Client: The target is the bacterial UPF0250 protein BJN45_02125: MASYKDTLLEFPCDFPLKIMGKAHDELAQVVLTIVTRHAPDFDGASMEMRASSGGNYLSLTCTVVATSKPQLDALYTDLTAHPLVKVVL
The starting antibody Fv, numbered sequentially along each chain, is: VH: QVQLVQSGAEVKKPGASVKVSCKASGYTFTRSFINWVRQAPGQGLEWMGEIEVEYGVPYYDEKFQGRVTMTRDTSISTAYMELSRLRSDDTAVYYCARDDFDTGLGLDYWGQGTTVTVSS VL: DIQMTQSPSFLSASVGDRVTITCRASQSVGSDLAWYQQKPEKAPKRLIYKASNLDSGVPSRFSGSGSGTEFTLTISSLQPEDFATYYCQQTLTRPQTFGQGTKLEIK

Predicted starting complex, target first:
Amino acid sequence: MASYKDTLLEFPCDFPLKIMGKAHDELAQVVLTIVTRHAPDFDGASMEMRASSGGNYLSLTCTVVATSKPQLDALYTDLTAHPLVKVVL
Amino acid sequence: QVQLVQSGAEVKKPGASVKVSCKASGYTFTRSFINWVRQAPGQGLEWMGEIEVEYGVPYYDEKFQGRVTMTRDTSISTAYMELSRLRSDDTAVYYCARDDFDTGLGLDYWGQGTTVTVSS
Amino acid sequence: DIQMTQSPSFLSASVGDRVTITCRASQSVGSDLAWYQQKPEKAPKRLIYKASNLDSGVPSRFSGSGSGTEFTLTISSLQPEDFATYYCQQTLTRPQTFGQGTKLEIK
Repeated sequence: MASYKDTLLEFPCDFPLKIMGKAHDELAQVVLTIVTRHAPDFDGASMEMRASSGGNYLSLTCTVVATSKPQLDALYTDLTAHPLVKVVL
Repeated sequence: QVQLVQSGAEVKKPGASVKVSCKASGYTFTRSFINWVRQAPGQGLEWMGEIEVEYGVPYYDEKFQGRVTMTRDTSISTAYMELSRLRSDDTAVYYCARDDFDTGLGLDYWGQGTTVTVSS
Repeated sequence: DIQMTQSPSFLSASVGDRVTITCRASQSVGSDLAWYQQKPEKAPKRLIYKASNLDSGVPSRFSGSGSGTEFTLTISSLQPEDFATYYCQQTLTRPQTFGQGTKLEIK
């Protein structure tokens, strides 16, 4: 259940997707693949990464150009379905 | 000191609903998941689902999809699990347990459990 | 879903014995496995996280090992307070399934 569903957004907009997942070699690649599928203009070099203090989670921020609510719905659905992804905020 | 305190025992008839509370203290409630785990008499532990506390985003085991609702109230540091259309095989002890974001190491602190009995 | 199978389901042992409990995952969970101890009418208590790391306050006679699909919990010298039921749980992916449990009884 994504928080943006209760918020009025004007499209297009810069939308910060924050993904928290398991600290795994493939997490960044998995997230990048999903994000670029739905936002092909996303620059992967702009992805921000921060490890949790215990080192078991990674927090990734992907600021995408959001063009519609269905696009954001598809992004959240695909990201939350992946086993390495714990939560999408 | 981290503590999870659950609501008291419940006796319900089939078809009713139950809502169990889990009050957290001693840590930053919003930087956690609250997991719900149940245990039928003489049986093992069964994971039901979890809720991401800051934004209230729940994730349910498919077995409970459509009958369970997990919520929270951050103003009183309390998580809730509601199970509807109860049947006799829902008789169990229901536990809440925290998964702390900063460590991410699994369920480190558990509530004392809430016994729910479903009988005619 | 990842299924977790513990063996044995029951174990009878004496104080001082070395005890090994195994947990098998139906597919790899890496190191994302926890071990819990549960005494009658009590909530589970976590002993081991991330396959091999001892929780704070857990006696050093407990140890965990394994990765992928095969994991073990070992108690090097059984004490009277160790008679309980033990559960493994995979924590890689939802649903975060538990093993069926191993009841450790006094001989």

Consultant: Every structure here, and every gain, loss or unchanged result, is computed rather than measured.

Client: What does light-chain D to N at position 32 do in the first round?

Consultant: It gives a predicted loss. D32, in CDR-L1, only grazes target K22. The variant has no reliable modelled placement, so its contacts cannot explain the result. The starting design stays.

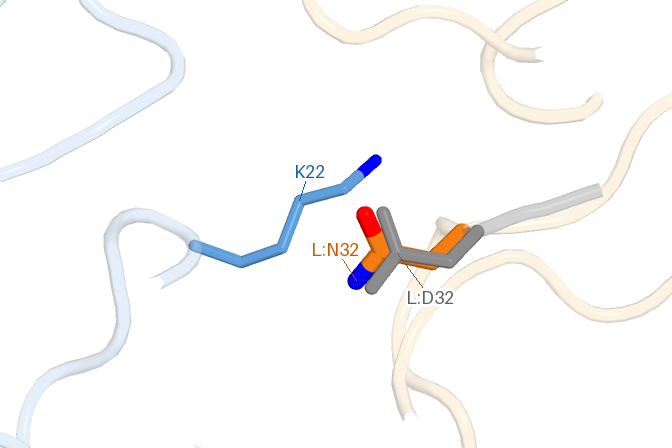
Light-chain D to N at position 32 near target K22, with the old side chain gray, the new one orange and target residues blue. Throughout, dashed lines are the polar contacts of just the one model drawn; the text goes by what most predictions agree on, which may be fewer bonds.

Client: And light-chain R to L at position 94?

Consultant: Predicted affinity rises sharply, making this the best design so far. The CDR-L3 arginine hydrogen-bonds to the backbone of target K86, but puts two positive charges close together. Leucine still rests against K86 and forms a backbone-to-backbone hydrogen bond with target P83. Relief of repulsion probably helps, though contacts also shift elsewhere: heavy-chain V57 now meets target V87 and L89, while light-chain T91 loses its bond to target K22.

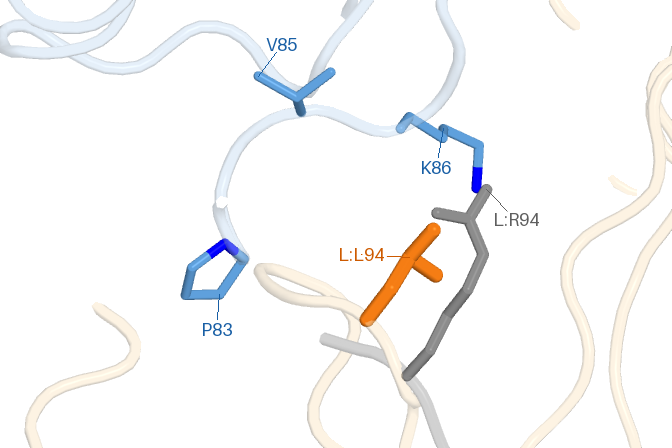
Light-chain R to L at position 94, with target P83, V85 and K86.

Client: With L94 kept, what about heavy-chain E to Y at position 52?

Consultant: That is a predicted gain, and it carries forward. In CDR-H2, glutamate lies against target V87, whereas tyrosine reaches both V87 and M20. A ring plausibly suits these nonpolar residues better than a charge does. The gain comes despite some lost contacts, including the salt bridge from heavy-chain D99 to target K86.

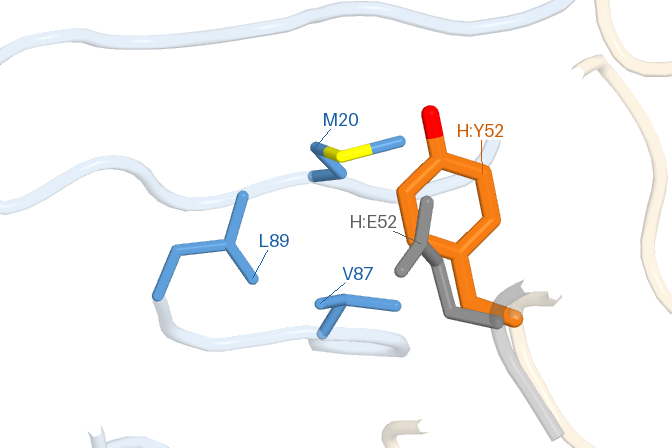
Heavy-chain E to Y at position 52, with target M20, V87 and L89.

Client: How does heavy-chain Y to S at position 52 compare?

Consultant: It scores far below the best design so far, so tyrosine stays. Serine loses target M20 and hardly reaches V87. Heavy-chain F33 picks up M20 amid other rearrangements, but apparently cannot replace the missing ring.

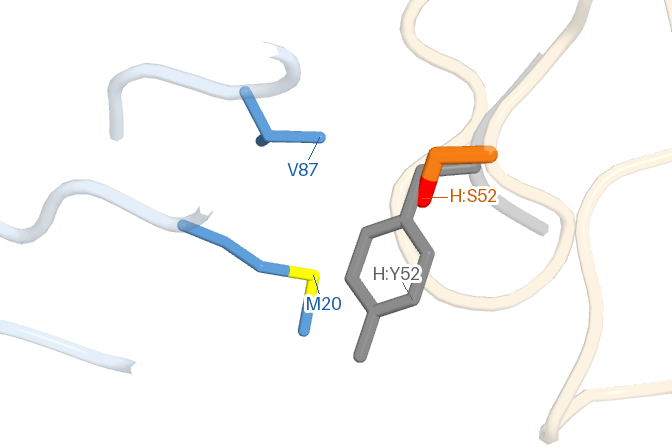
Heavy-chain Y to S at position 52, with target M20 and V87.

Client: What happens with heavy-chain F to H at position 101?

Consultant: The variant is expected to be a much weaker binder and is set aside. F101, in CDR-H3, nestles against target M20, S52 and Y57. Histidine is smaller and more polar, which may suit that patch poorly, but its own contacts are too uncertain to describe.

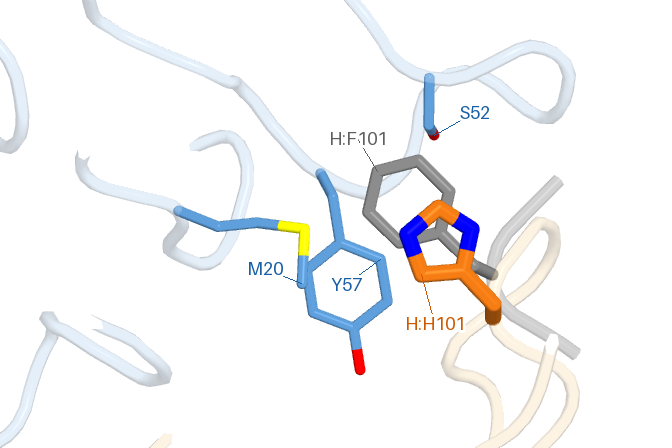
Heavy-chain F to H at position 101, with target M20, S52 and Y57.

Client: And heavy-chain F to Y at position 101?

Consultant: This mutation is computed to be favorable and joins the best design so far. Tyrosine keeps the six-membered ring against the same target residues, M20, S52 and Y57. No new hydrogen bond appears for its hydroxyl, so the contacts leave the gain unexplained.

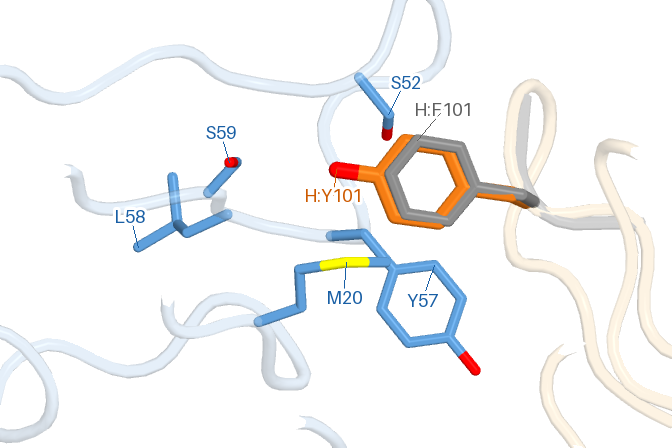
Heavy-chain F to Y at position 101, with target M20, S52, Y57, L58 and S59.

Client: On this background, what does light-chain D to N at position 32 do?

Consultant: Predicted affinity falls steeply, and aspartate stays. D32 now forms a salt bridge with target K22, which neutral asparagine only brushes. Losing that charge pair may explain why the mutation costs more than in the first round.

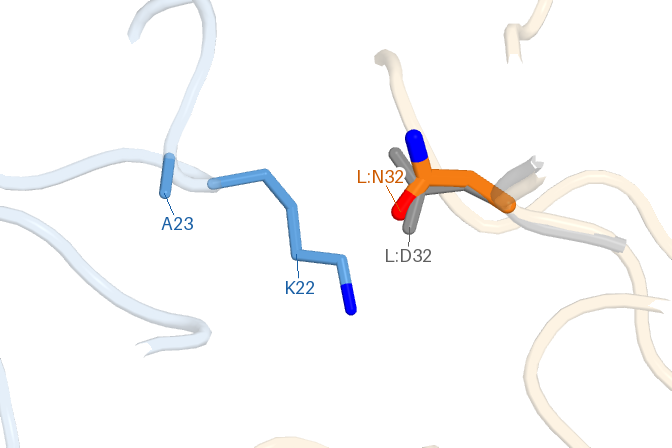
Light-chain D to N at position 32, with target K22 and A23.

Client: What about light-chain G to S at position 30?

Consultant: It scores about level, so glycine remains. This CDR-L1 position has no lasting target contact as glycine, and serine adds only a glancing touch on target H24.

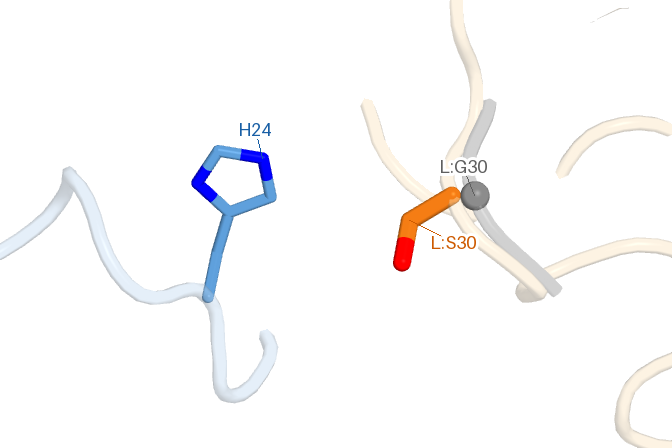
Light-chain G to S at position 30, with target H24.

Client: How does light-chain L to E at position 94 fare?

Consultant: It is a predicted loss, and leucine stays. Glutamate keeps both the backbone bond to target P83 and the packing against K86, and even adds a salt bridge to that lysine. The contacts alone do not explain the loss. Perhaps drawing a charged group out of water costs more than the bridge returns.

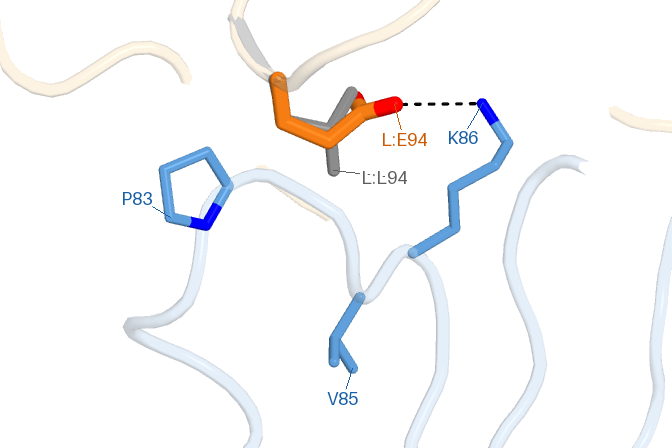
Light-chain L to E at position 94, with target P83, V85 and K86.

Client: And light-chain A to G at position 51?

Consultant: Predicted affinity is essentially unchanged, and alanine is retained. Neither residue at this CDR-L2 position makes sustained contact with the target.

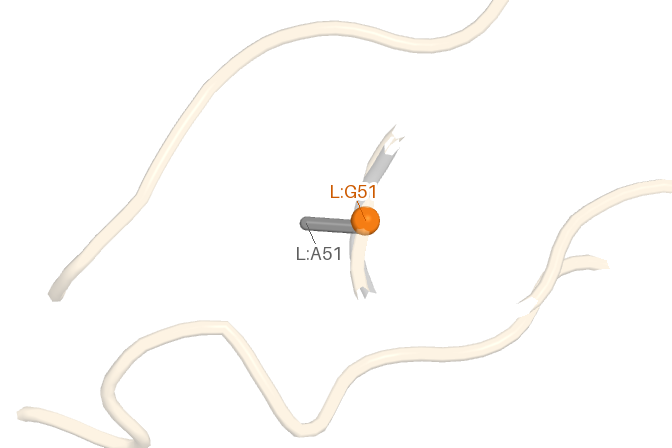
Light-chain A to G at position 51, with no target residue close enough to draw.

Client: What comes of heavy-chain E to D at position 50?

Consultant: It is computed to be neutral, so glutamate stays. Both acids form a salt bridge from CDR-H2 to target K86, suggesting that this pairing tolerates a shorter side chain.

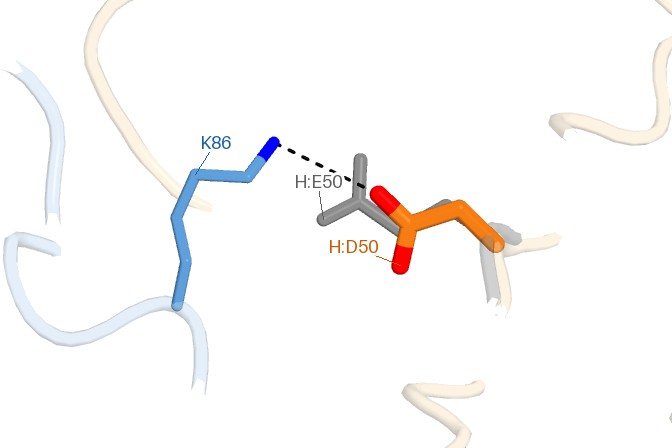
Heavy-chain E to D at position 50, with target K86.

Client: What about heavy-chain F to M at position 33?

Consultant: That brings a large predicted loss and is not kept. F33, in CDR-H1, sits against target Y57, K86 and V87. Flexible methionine may be a poor substitute for a flat ring, although the variant cannot be placed reliably enough to tell.

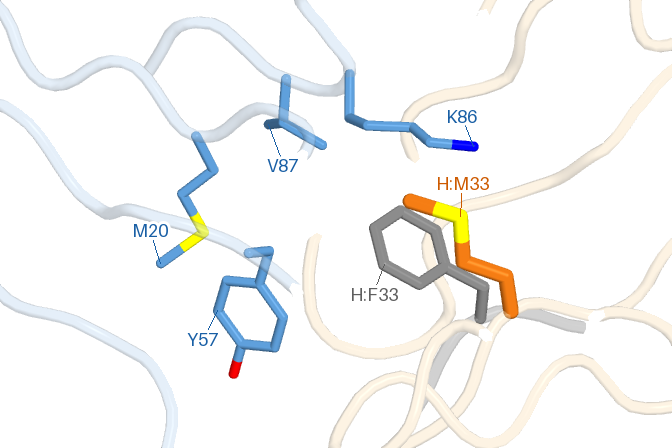
Heavy-chain F to M at position 33, with target M20, Y57, K86 and V87.

Client: And heavy-chain Y to A at position 101?

Consultant: It scores far below the best design so far, which keeps tyrosine. Alanine loses target M20 and only skims S52 and Y57, while heavy-chain D99 also stops packing against target Y57. New hydrogen bonds elsewhere, to target S52 and K22, seem unable to make up for the ring.

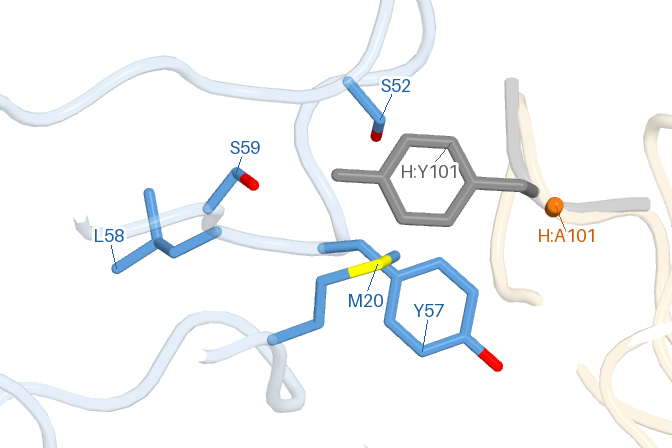
Heavy-chain Y to A at position 101, with target M20, S52, Y57, L58 and S59.

Client: What does light-chain L to D at position 94 do?

Consultant: It is computed to be unfavorable and is dropped. Aspartate preserves the backbone bond to target P83 but trades leucine's packing against K86 for a salt bridge. As with glutamate, an opposite charge appears less useful here than a nonpolar surface.

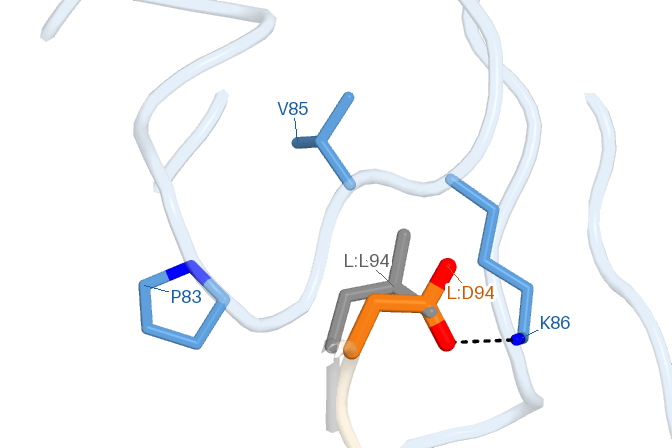
Light-chain L to D at position 94, with target P83, V85 and K86.

Client: And light-chain L to V at position 94?

Consultant: This is expected to be a weaker binder, so leucine remains. Valine holds the same backbone bond, but leans on target P83 instead of K86. Together, the variants suggest that this position needs an uncharged side chain long enough to lie against the lysine.

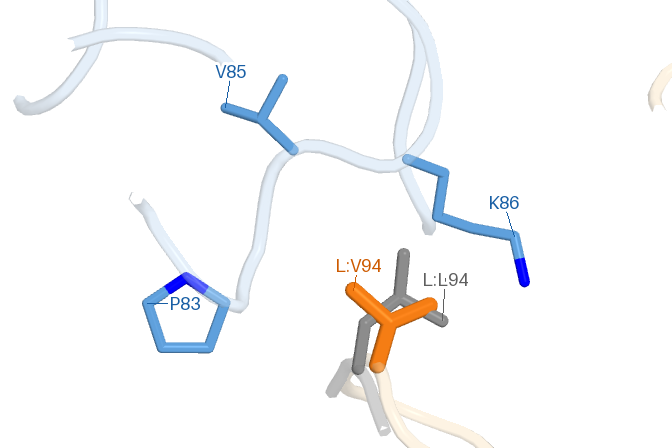
Light-chain L to V at position 94, with target P83, V85 and K86.

Client: How does heavy-chain F to W at position 33 fare?

Consultant: Predicted affinity falls sharply, and phenylalanine stays. Tryptophan keeps target Y57, K86 and V87 and adds M20. Hydrogen bonds shift elsewhere, with heavy-chain G104 switching from target K22 to N56. The contacts give no clear cause, though the bulkier ring may disturb a close fit.

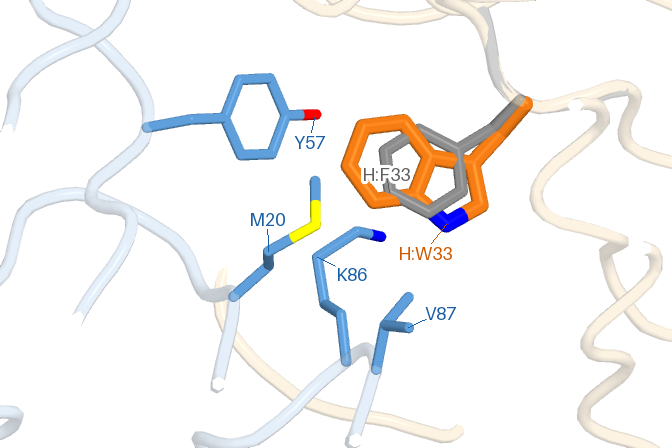
Heavy-chain F to W at position 33, with target M20, Y57, K86 and V87.

Client: What about heavy-chain G to F at position 106?

Consultant: It is a predicted loss, so glycine is kept. This CDR-H3 glycine makes no persistent target contact, and phenylalanine scarcely reaches target Y57 and K86. The ring may crowd the loop or restrict its backbone for little return.

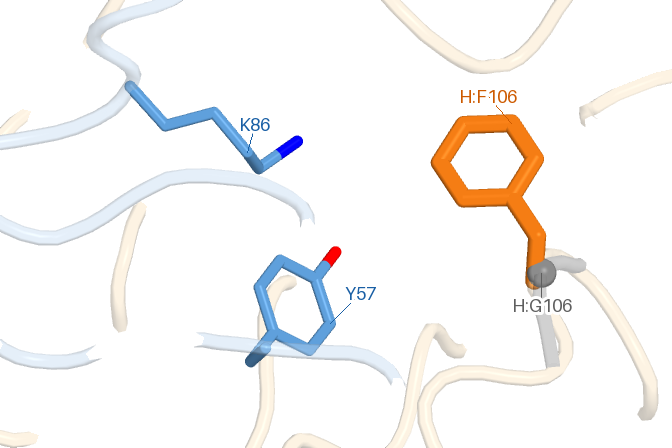
Heavy-chain G to F at position 106, with target Y57 and K86.

Client: Which design ranks highest overall?

Consultant: The one combining light-chain R to L at position 94, heavy-chain E to Y at position 52 and heavy-chain F to Y at position 101. It scores far above the start, and its interface is predicted with confidence.

Its sequence is: VH: QVQLVQSGAEVKKPGASVKVSCKASGYTFTRSFINWVRQAPGQGLEWMGEIYVEYGVPYYDEKFQGRVTMTRDTSISTAYMELSRLRSDDTAVYYCARDDYDTGLGLDYWGQGTTVTVSS VL: DIQMTQSPSFLSASVGDRVTITCRASQSVGSDLAWYQQKPEKAPKRLIYKASNLDSGVPSRFSGSGSGTEFTLTISSLQPEDFATYYCQQTLTLPQTFGQGTKLEIK

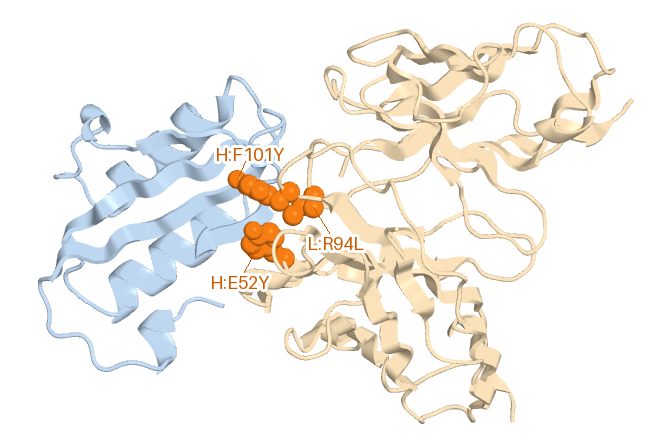
The whole final complex, with the target pale blue, the binder pale orange and side chains that differ from the start as orange spheres.

Client: What does this target want from a binder?

Consultant: The predictions favor aromatic rings over the target's strand residues M20, Y57 and V87: heavy-chain F33, Y52 and Y101. Around target K86, they favor leucine at light-chain 94, with either acid at heavy-chain 50 supplying the salt bridge. They also favor aspartate at light-chain 32, opposite target K22. Backbone hydrogen bonds link heavy-chain D102, T103 and G104 to target S53, G54, N56 and K22, although no round varies those binder positions.

The predictions disfavor small side chains at heavy-chain 52 or 101, histidine at 101, methionine or tryptophan at 33, and phenylalanine at 106. On the light chain, they disfavor asparagine at 32, and either charge or the shorter valine at 94. An extra contact or salt bridge does not by itself bring a predicted gain.